# Editing a minibinder against elongation factor 1-beta

The target is elongation factor 1-beta from Archaeoglobus fulgidus.

Target sequence: MGSVMMKIRVMPSDVDVDLNEVLEKIKNIQMEGVEIRDSAIQPIAFGLKAIVLMAVMPDMEGIGDRYIEEIGKIEGVESVEIEDMELL

Starting binder sequence: SSRAAFYAFLRHRGISTEMARELTEALHRIEEAGDEAAAERVERLIERLRGRARRFVRRVFDRVVRAWRARQ

This is the structural model for those sequences.
């Protein structure tokens, strides 16, 4: 059974959201087999910034969706989108 | 581009295609040059918005204006 790498963009609900705090909460999500390989805070425009994650997880039905859902529950998160996926 | 991502985010928040384009363009002109006509345009567009979308765009607009003024 293989793994998938997902590039995930996390958009805040407002320009004033503390994205470092959001990122720490993302890192604390307990999901077996899910690992963050890289993360960054990326400027978007006009003072709005986003978190970009490179996460690896088992290529199993529902794991990616559950991870996205867990991120979306964090206070200050407006949207969570998969920008890219790659089988490893 | 980063402006394309901002446009897409406005669309995600329910802002129409035309208004999202107009807001993105006008905010850019304010950020680049303090364009007063663009600022007036954003004010008028905000009047057509409601709820959370209005508040979000207002906060972005105020931040852009404040940042430009601080650079003068």
């Amino acid at each position: 059974m293989g793994s998938v790498m997902m590039k995930i963009r996390v958009m805040p609900s407002d320009v004033d959201v503390d994205l470092n705090e959001v990122l720490e909460k993302i890192k604390n999500i307990q999901m077996e087999g899910v690992e963050i390989r890289d993360s960054a805070i990326q400027p978007i425009a006009f003072g709005l910034k986003a978190i970009v994650l490179m996460a690896v997880m088992p290529d199993m039905e529902g794991i990616g969706d559950r991870y996205i859902e867990e991120i979306g529950k964090i206070e200050g998160v407006e949207s969570v989108e998969i920008e890219d996926m790659e089988l490893l | 581009s980063s402006r394309a991502a901002f446009y897409a985010f406005l669309r995600h928040r329910g802002i129409s295609t035309e208004m999202a384009r107009e807001l993105t363009e006008a905010l850019h002109r304010i950020e680049e040059a303090g364009d007063e006509a663009a600022a007036e345009r954003v004010e008028r567009l905000i009047e057509r918005l409601r709820g959370r979308a209005r508040r979000f765009v207002r906060r972005v607009f105020d931040r852009v204006v404040r940042a430009w003024r601080a650079r003068q």

All structures and outcomes here come from computation, not from measurement.

## Step 1: R63H and A67E

The binder edits R63H and A67E leave computed binding about level with the starting design, which remains the template. On helix 4, histidine keeps the arginine's contact with target G47 but not V15, and binder R59 loses its salt bridge to target D16. Neither residue at position 67 steadily touches the target.

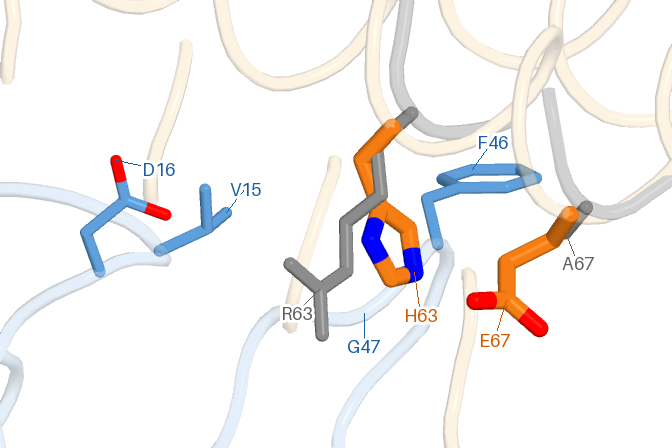
R63H and A67E, with old side chains in gray, new ones in orange, and target V15, D16, F46 and G47 in blue. These views use one predicted model apiece and draw its polar contacts as dashes; the discussion ignores those that don't recur across predictions.

## Step 2: F9Y, R13K and A33G

With F9Y, R13K and A33G, computed binding goes down, so the template stands. On helix 1, tyrosine adds hydrogen bonds to the backbone of target P12 and S13. Lysine retains the salt bridge to target E78 but loses the packing that arginine's broad, flat tip may provide. Glycine, away from the interface, could loosen helix 2. These effects cannot be separated.

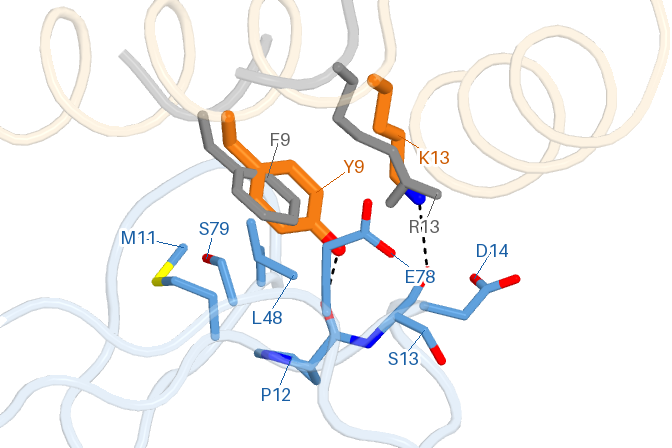
F9Y and R13K with target M11, P12, S13 and E78.

## Step 3: R3L and F9Y

The pair R3L and F9Y is predicted to be advantageous and enters the template. Leucine, like the arginine it replaces on helix 1, lies against target F46, and a nonpolar side chain plausibly suits that ring. Tyrosine preserves contact with target M11, L48 and E78 while hydrogen bonding to the P12 backbone. Binder A5 and V60 also gain contact with target I44 and F46, respectively. Neither edit can take sole credit.

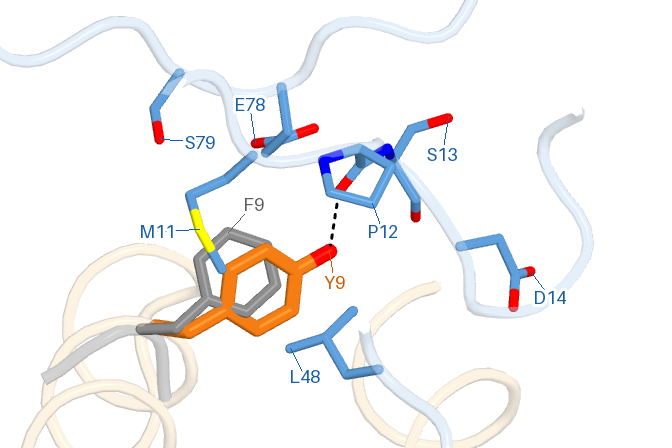
F9Y with target M11, P12, L48 and E78.

## Step 4: V60T and V65I

The calculation disfavors V60T with V65I, and both are dropped. Binder V60, on helix 4, rests against target F46, whereas threonine only grazes F46 and V15. Since position 65 has no steady target contact, the likelier cause is a hydroxyl replacing a methyl beside nonpolar groups.

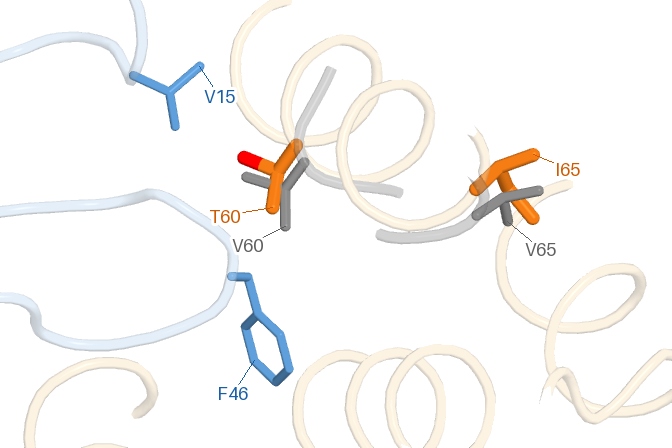
V60T and V65I with target V15 and F46.

## Step 5: L3N, Y9H and V60T

Computed binding goes down sharply with L3N, Y9H and V60T, and none is kept. Asparagine scarcely reaches target F46, histidine loses the tyrosine's hydrogen bond to target P12, and threonine meets target V15 in place of F46. More polar side chains seem to leave that ring poorly covered.

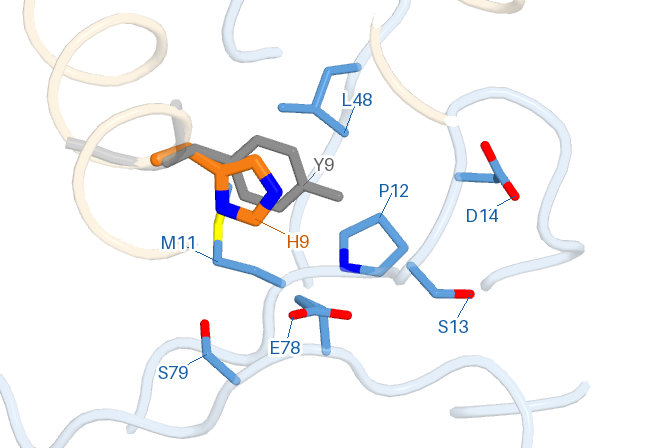
Y9H with target M11, P12, L48 and E78.

## Step 6: A5M and E31V

A5M and E31V are predicted to be tolerated, leaving the template unchanged. The longer methionine keeps target I44 and also reaches R9, while valine on helix 2 touches target F46 as glutamate does. Binder S2 loses its hold on target I44, perhaps offsetting any gain.

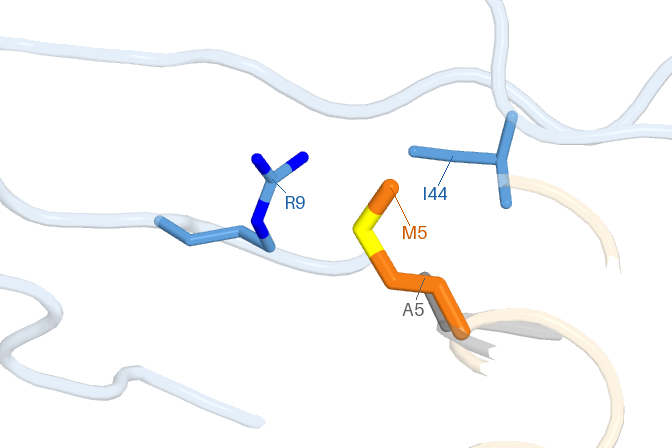
A5M with target R9 and I44.

## Step 7: F56H and R63W

F56H with R63W is strongly disfavored by the calculation and is discarded. In the template's helix 4, F56 lies against target D14 and L48, and R63 against target G47. The edited binder cannot be placed reliably, so lost nonpolar packing and crowding by tryptophan are only conjectures.

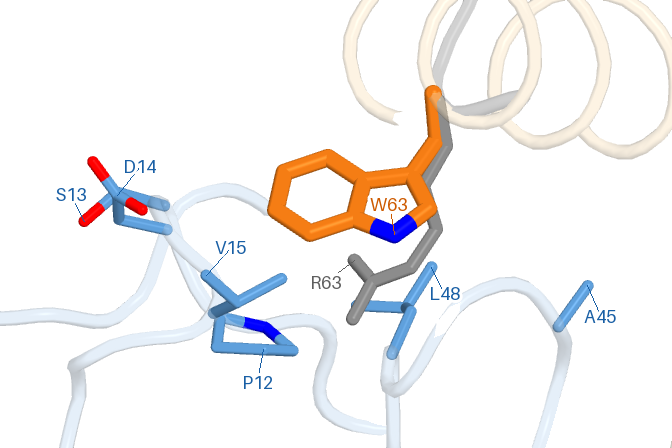
R63W, with the old binder laid onto the new pose, and target P12, D14, V15 and L48.

## Step 8: F6T and T24V

The edits F6T and T24V are predicted to be severely damaging, and the template stays. Binder F6, on helix 1, spans target A45, F46 and L48, whereas T24 on helix 2 only brushes F46. No dependable bound structure results, but a small polar threonine probably cannot cover the patch that the ring does.

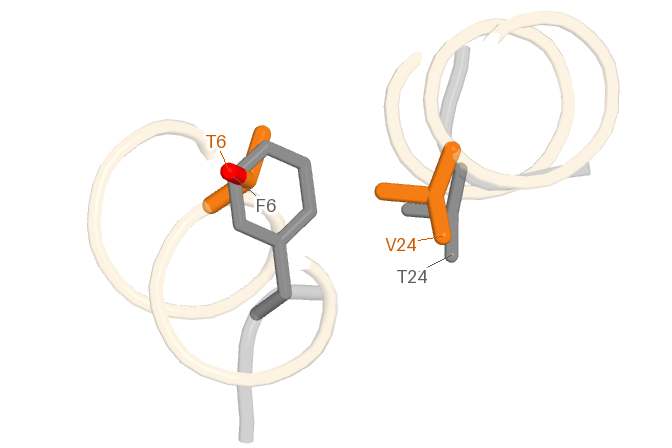
F6T and T24V, with the old binder laid onto the new pose and no target residue near enough to draw.

## Step 9: A5E, T24V and R59K

Computed binding goes up with A5E, T24V and R59K, and all three join the template. Glutamate retains contact with target I44 and adds a salt bridge to target R9. Lysine preserves the salt bridges to target D14 and D16 and also touches V15. Position 24 still only skims target F46. The new charge pair is a plausible contributor, though it is not isolated. The presence of T24V here also points to F6T as the problem in step 8.

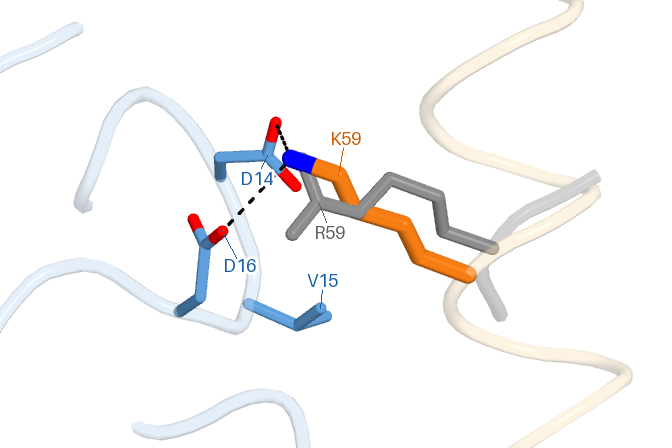
R59K with target D14, V15 and D16.

## Step 10: V24Y, L27H and H28W

Together, V24Y, L27H and H28W send computed binding far down and are rejected. These helix 2 positions face target F46, which L27 contacts directly and the others only lightly. The new arrangement is too uncertain to interpret, though bulky rings and the loss of leucine might spoil the space that F46 occupies.

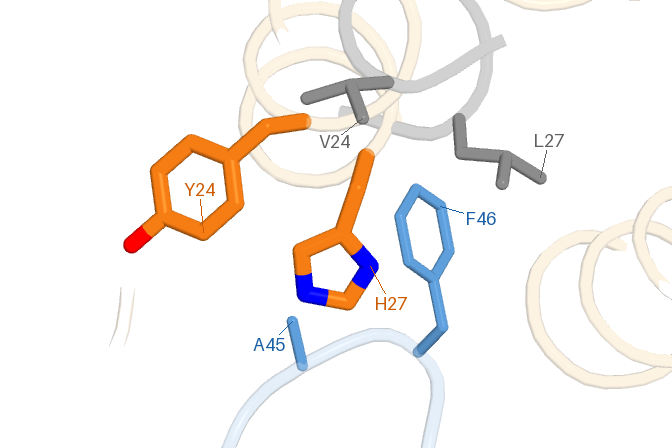
V24Y and L27H with target A45 and F46.

## Step 11: V57I and R63H

The calculation is indifferent to V57I with R63H, so neither is adopted. Histidine contacts target F46 and G47 where arginine contacts V15, and position 57 stays off the interface. Binder F56 and K59 lose target V15, and binder V60 loses target F46, suggesting an even trade.

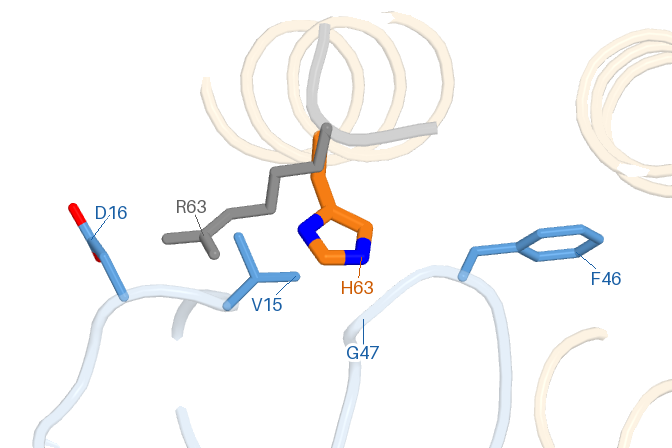
R63H with target V15, F46 and G47.

## Step 12: L3R and E5M

L3R and E5M are predicted to be tolerated but are not carried forward. Arginine touches target F46 more lightly than leucine, and methionine exchanges the salt bridge to target R9 for packing along that residue. The charge pair therefore appears replaceable.

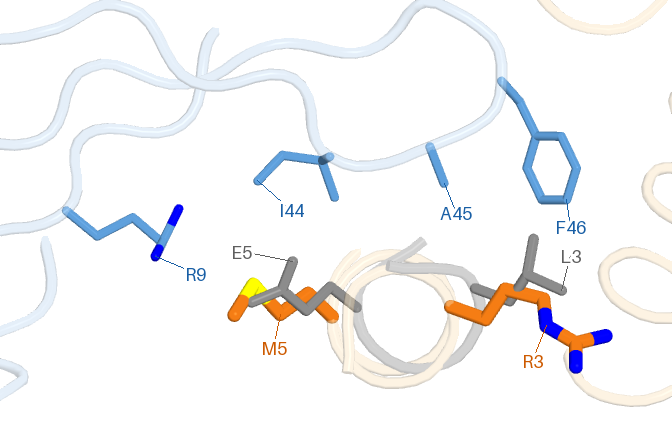
E5M and L3R with target R9, I44 and F46.

## Step 13: Y9F, E47G and R48Q

Computed binding holds steady with Y9F, E47G and R48Q, and the template is retained. Phenylalanine gives up the hydrogen bond to target P12, keeps M11 and L48, and gains E78, so the hydroxyl seems dispensable. Binder positions 47 and 48, on helix 3, make no lasting target contact.

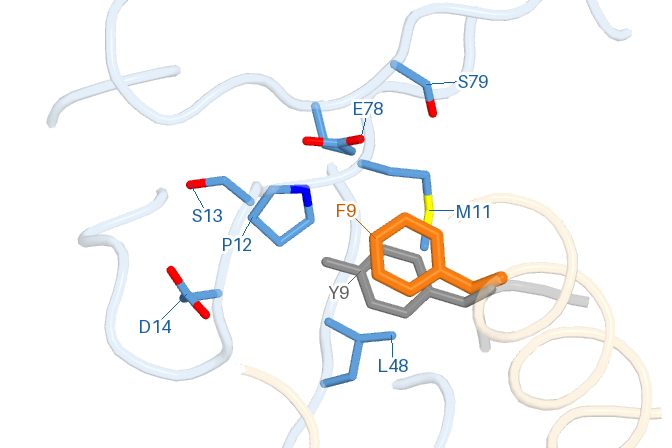
Y9F with target M11, P12, L48 and E78.

## Step 14: F6Y and R63Y

F6Y with R63Y is predicted to be damaging and is set aside. Binder Y6 meets target A45, F46 and L48 just as phenylalanine does, while position 63 shifts from target V15 to F46 and G47. Burying a hydroxyl in a nonpolar patch may be costly, but the shift at 63 and lost packing elsewhere on helix 4 could also matter.

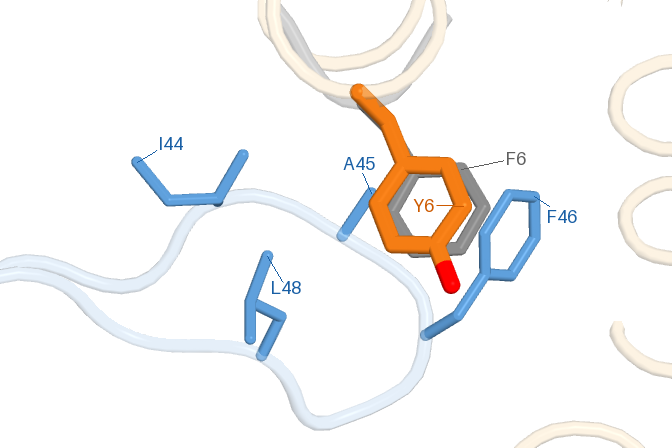
F6Y with target A45, F46 and L48.

## Step 15: F6M, H28V and V64I

The calculation disfavors F6M, H28V and V64I, so the template holds. Methionine reaches the same target residues as phenylalanine, binder V28 engages target F46 more than histidine does, and I64 retains the valine's contact with that ring. These contacts do not explain the decline, although a flexible methionine may fill the site less well than a rigid ring.

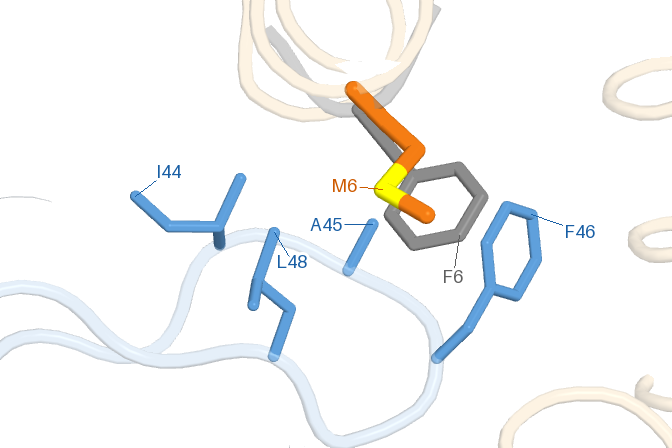
F6M with target A45, F46 and L48.

## Step 16: Y9F and R63H

Y9F with R63H is favored by the calculation, and this design becomes the template. Phenylalanine trades the hydrogen bond to target P12 for contact with target E78, and position 63 moves from target V15 to G47. Both edits appear in neutral combinations in steps 11 and 13, with similar contacts. They may help each other, or their earlier partners may mask a benefit; the contacts do not settle it.

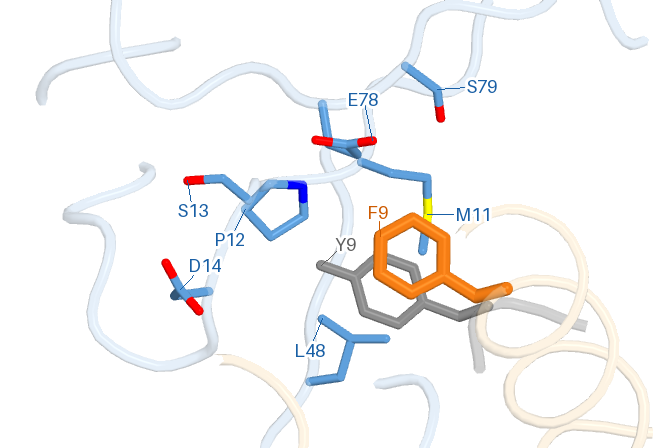
Y9F with target M11, P12, L48 and E78.

## Step 17: R13Y and H28L

With R13Y and H28L, computed binding goes down, and neither is kept. Tyrosine still hydrogen bonds to the target S13 backbone and touches E78, but cannot form the arginine's salt bridge. Leucine contacts target F46 as histidine does. The missing charge is a likely cause, though the binder's N-terminus also rearranges against target I44.

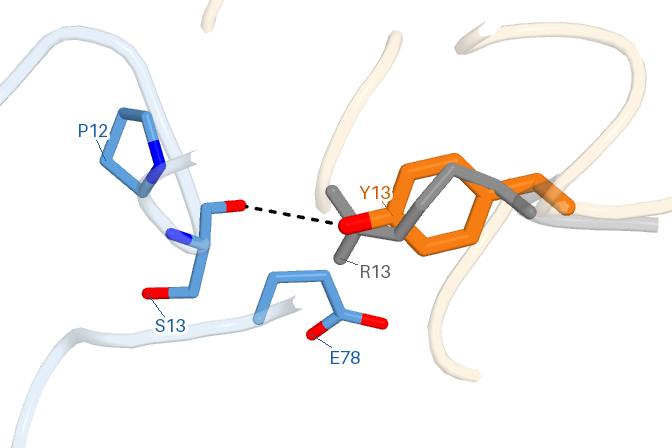
R13Y with target P12, S13 and E78.

## Step 18: E5R, R13K and K59R

The set E5R, R13K and K59R is predicted to be damaging and is dropped. Binder R5 gains a salt bridge to target E83 but puts a positive charge beside target R9, the glutamate's former partner. Binder K13 again keeps its salt bridge to target E78 without the packing. Either cost may outweigh the new salt bridge from binder R59 to target D14.

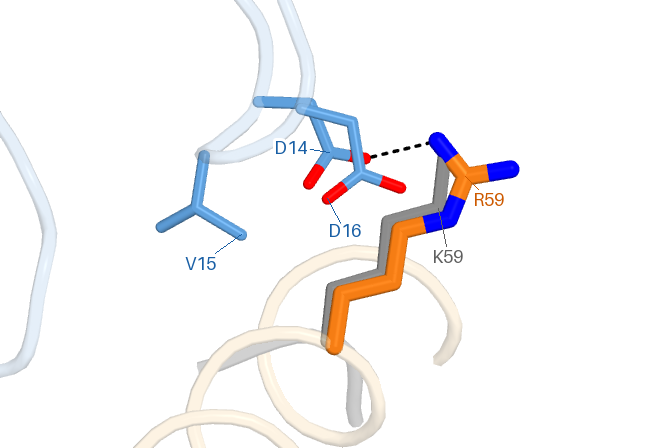
K59R with target D14, V15 and D16.

## Step 19: S2A, K59R and V60I

S2A, K59R and V60I are disfavored by the calculation and are not adopted. Alanine lacks the hydroxyl with which serine can bond to the target I44 backbone. Arginine adds a salt bridge to target D14, and isoleucine settles against target V15, which valine only brushes. The lost hydrogen bond is a suspect, but it also disappears in neutral steps 1 and 6, so the cause remains open.

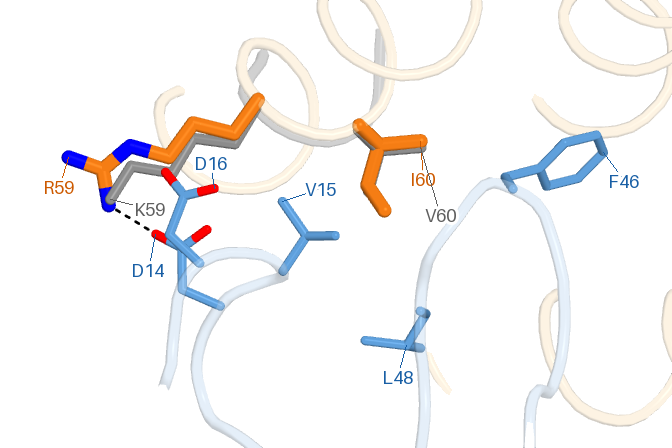
K59R and V60I with target D14, V15, D16 and F46.

## The resulting design

The best design is the template from step 16: SSLAEFYAFLRHRGISTEMARELVEALHRIEEAGDEAAAERVERLIERLRGRARRFVRKVFDHVVRAWRARQ

It carries R3L, A5E, T24V, R59K and R63H, with position 9 back at phenylalanine. Its computed binding is far above that of the start, and its interface is predicted with confidence.

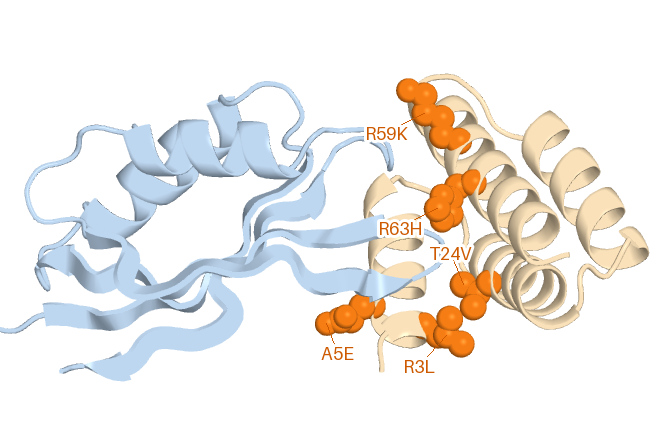
The final complex, with the target pale blue, the binder pale orange and side chains that differ from the start as orange spheres.

## What this target wants from a binder

The predictions favor largely nonpolar cover for target A45, F46 and L48. Binder F6 spans this patch, while L3, L27, H28, E31 and V64 gather around target F46. Phenylalanine is preferred at binder position 6 and valine at 60, and phenylalanine or tyrosine serves at 9, against target M11 and L48. Binder F56 also appears worth keeping.

Around this patch, the predictions favor complementary polar groups: arginine at binder position 13 for target E78 and the S13 backbone, a positive residue at 59 for target D14 and D16, and perhaps serine at 2 for the target I44 backbone. Glutamate or methionine fits at binder position 5 beside target R9, and histidine fits at 63 beside target G47.

The calculation disfavors designs that replace binder F6 or R13, put threonine at 60, crowd helix 2 or position 63 with large rings, or set arginine against target R9. Because every step combines edits, these preferences are inferences from combinations.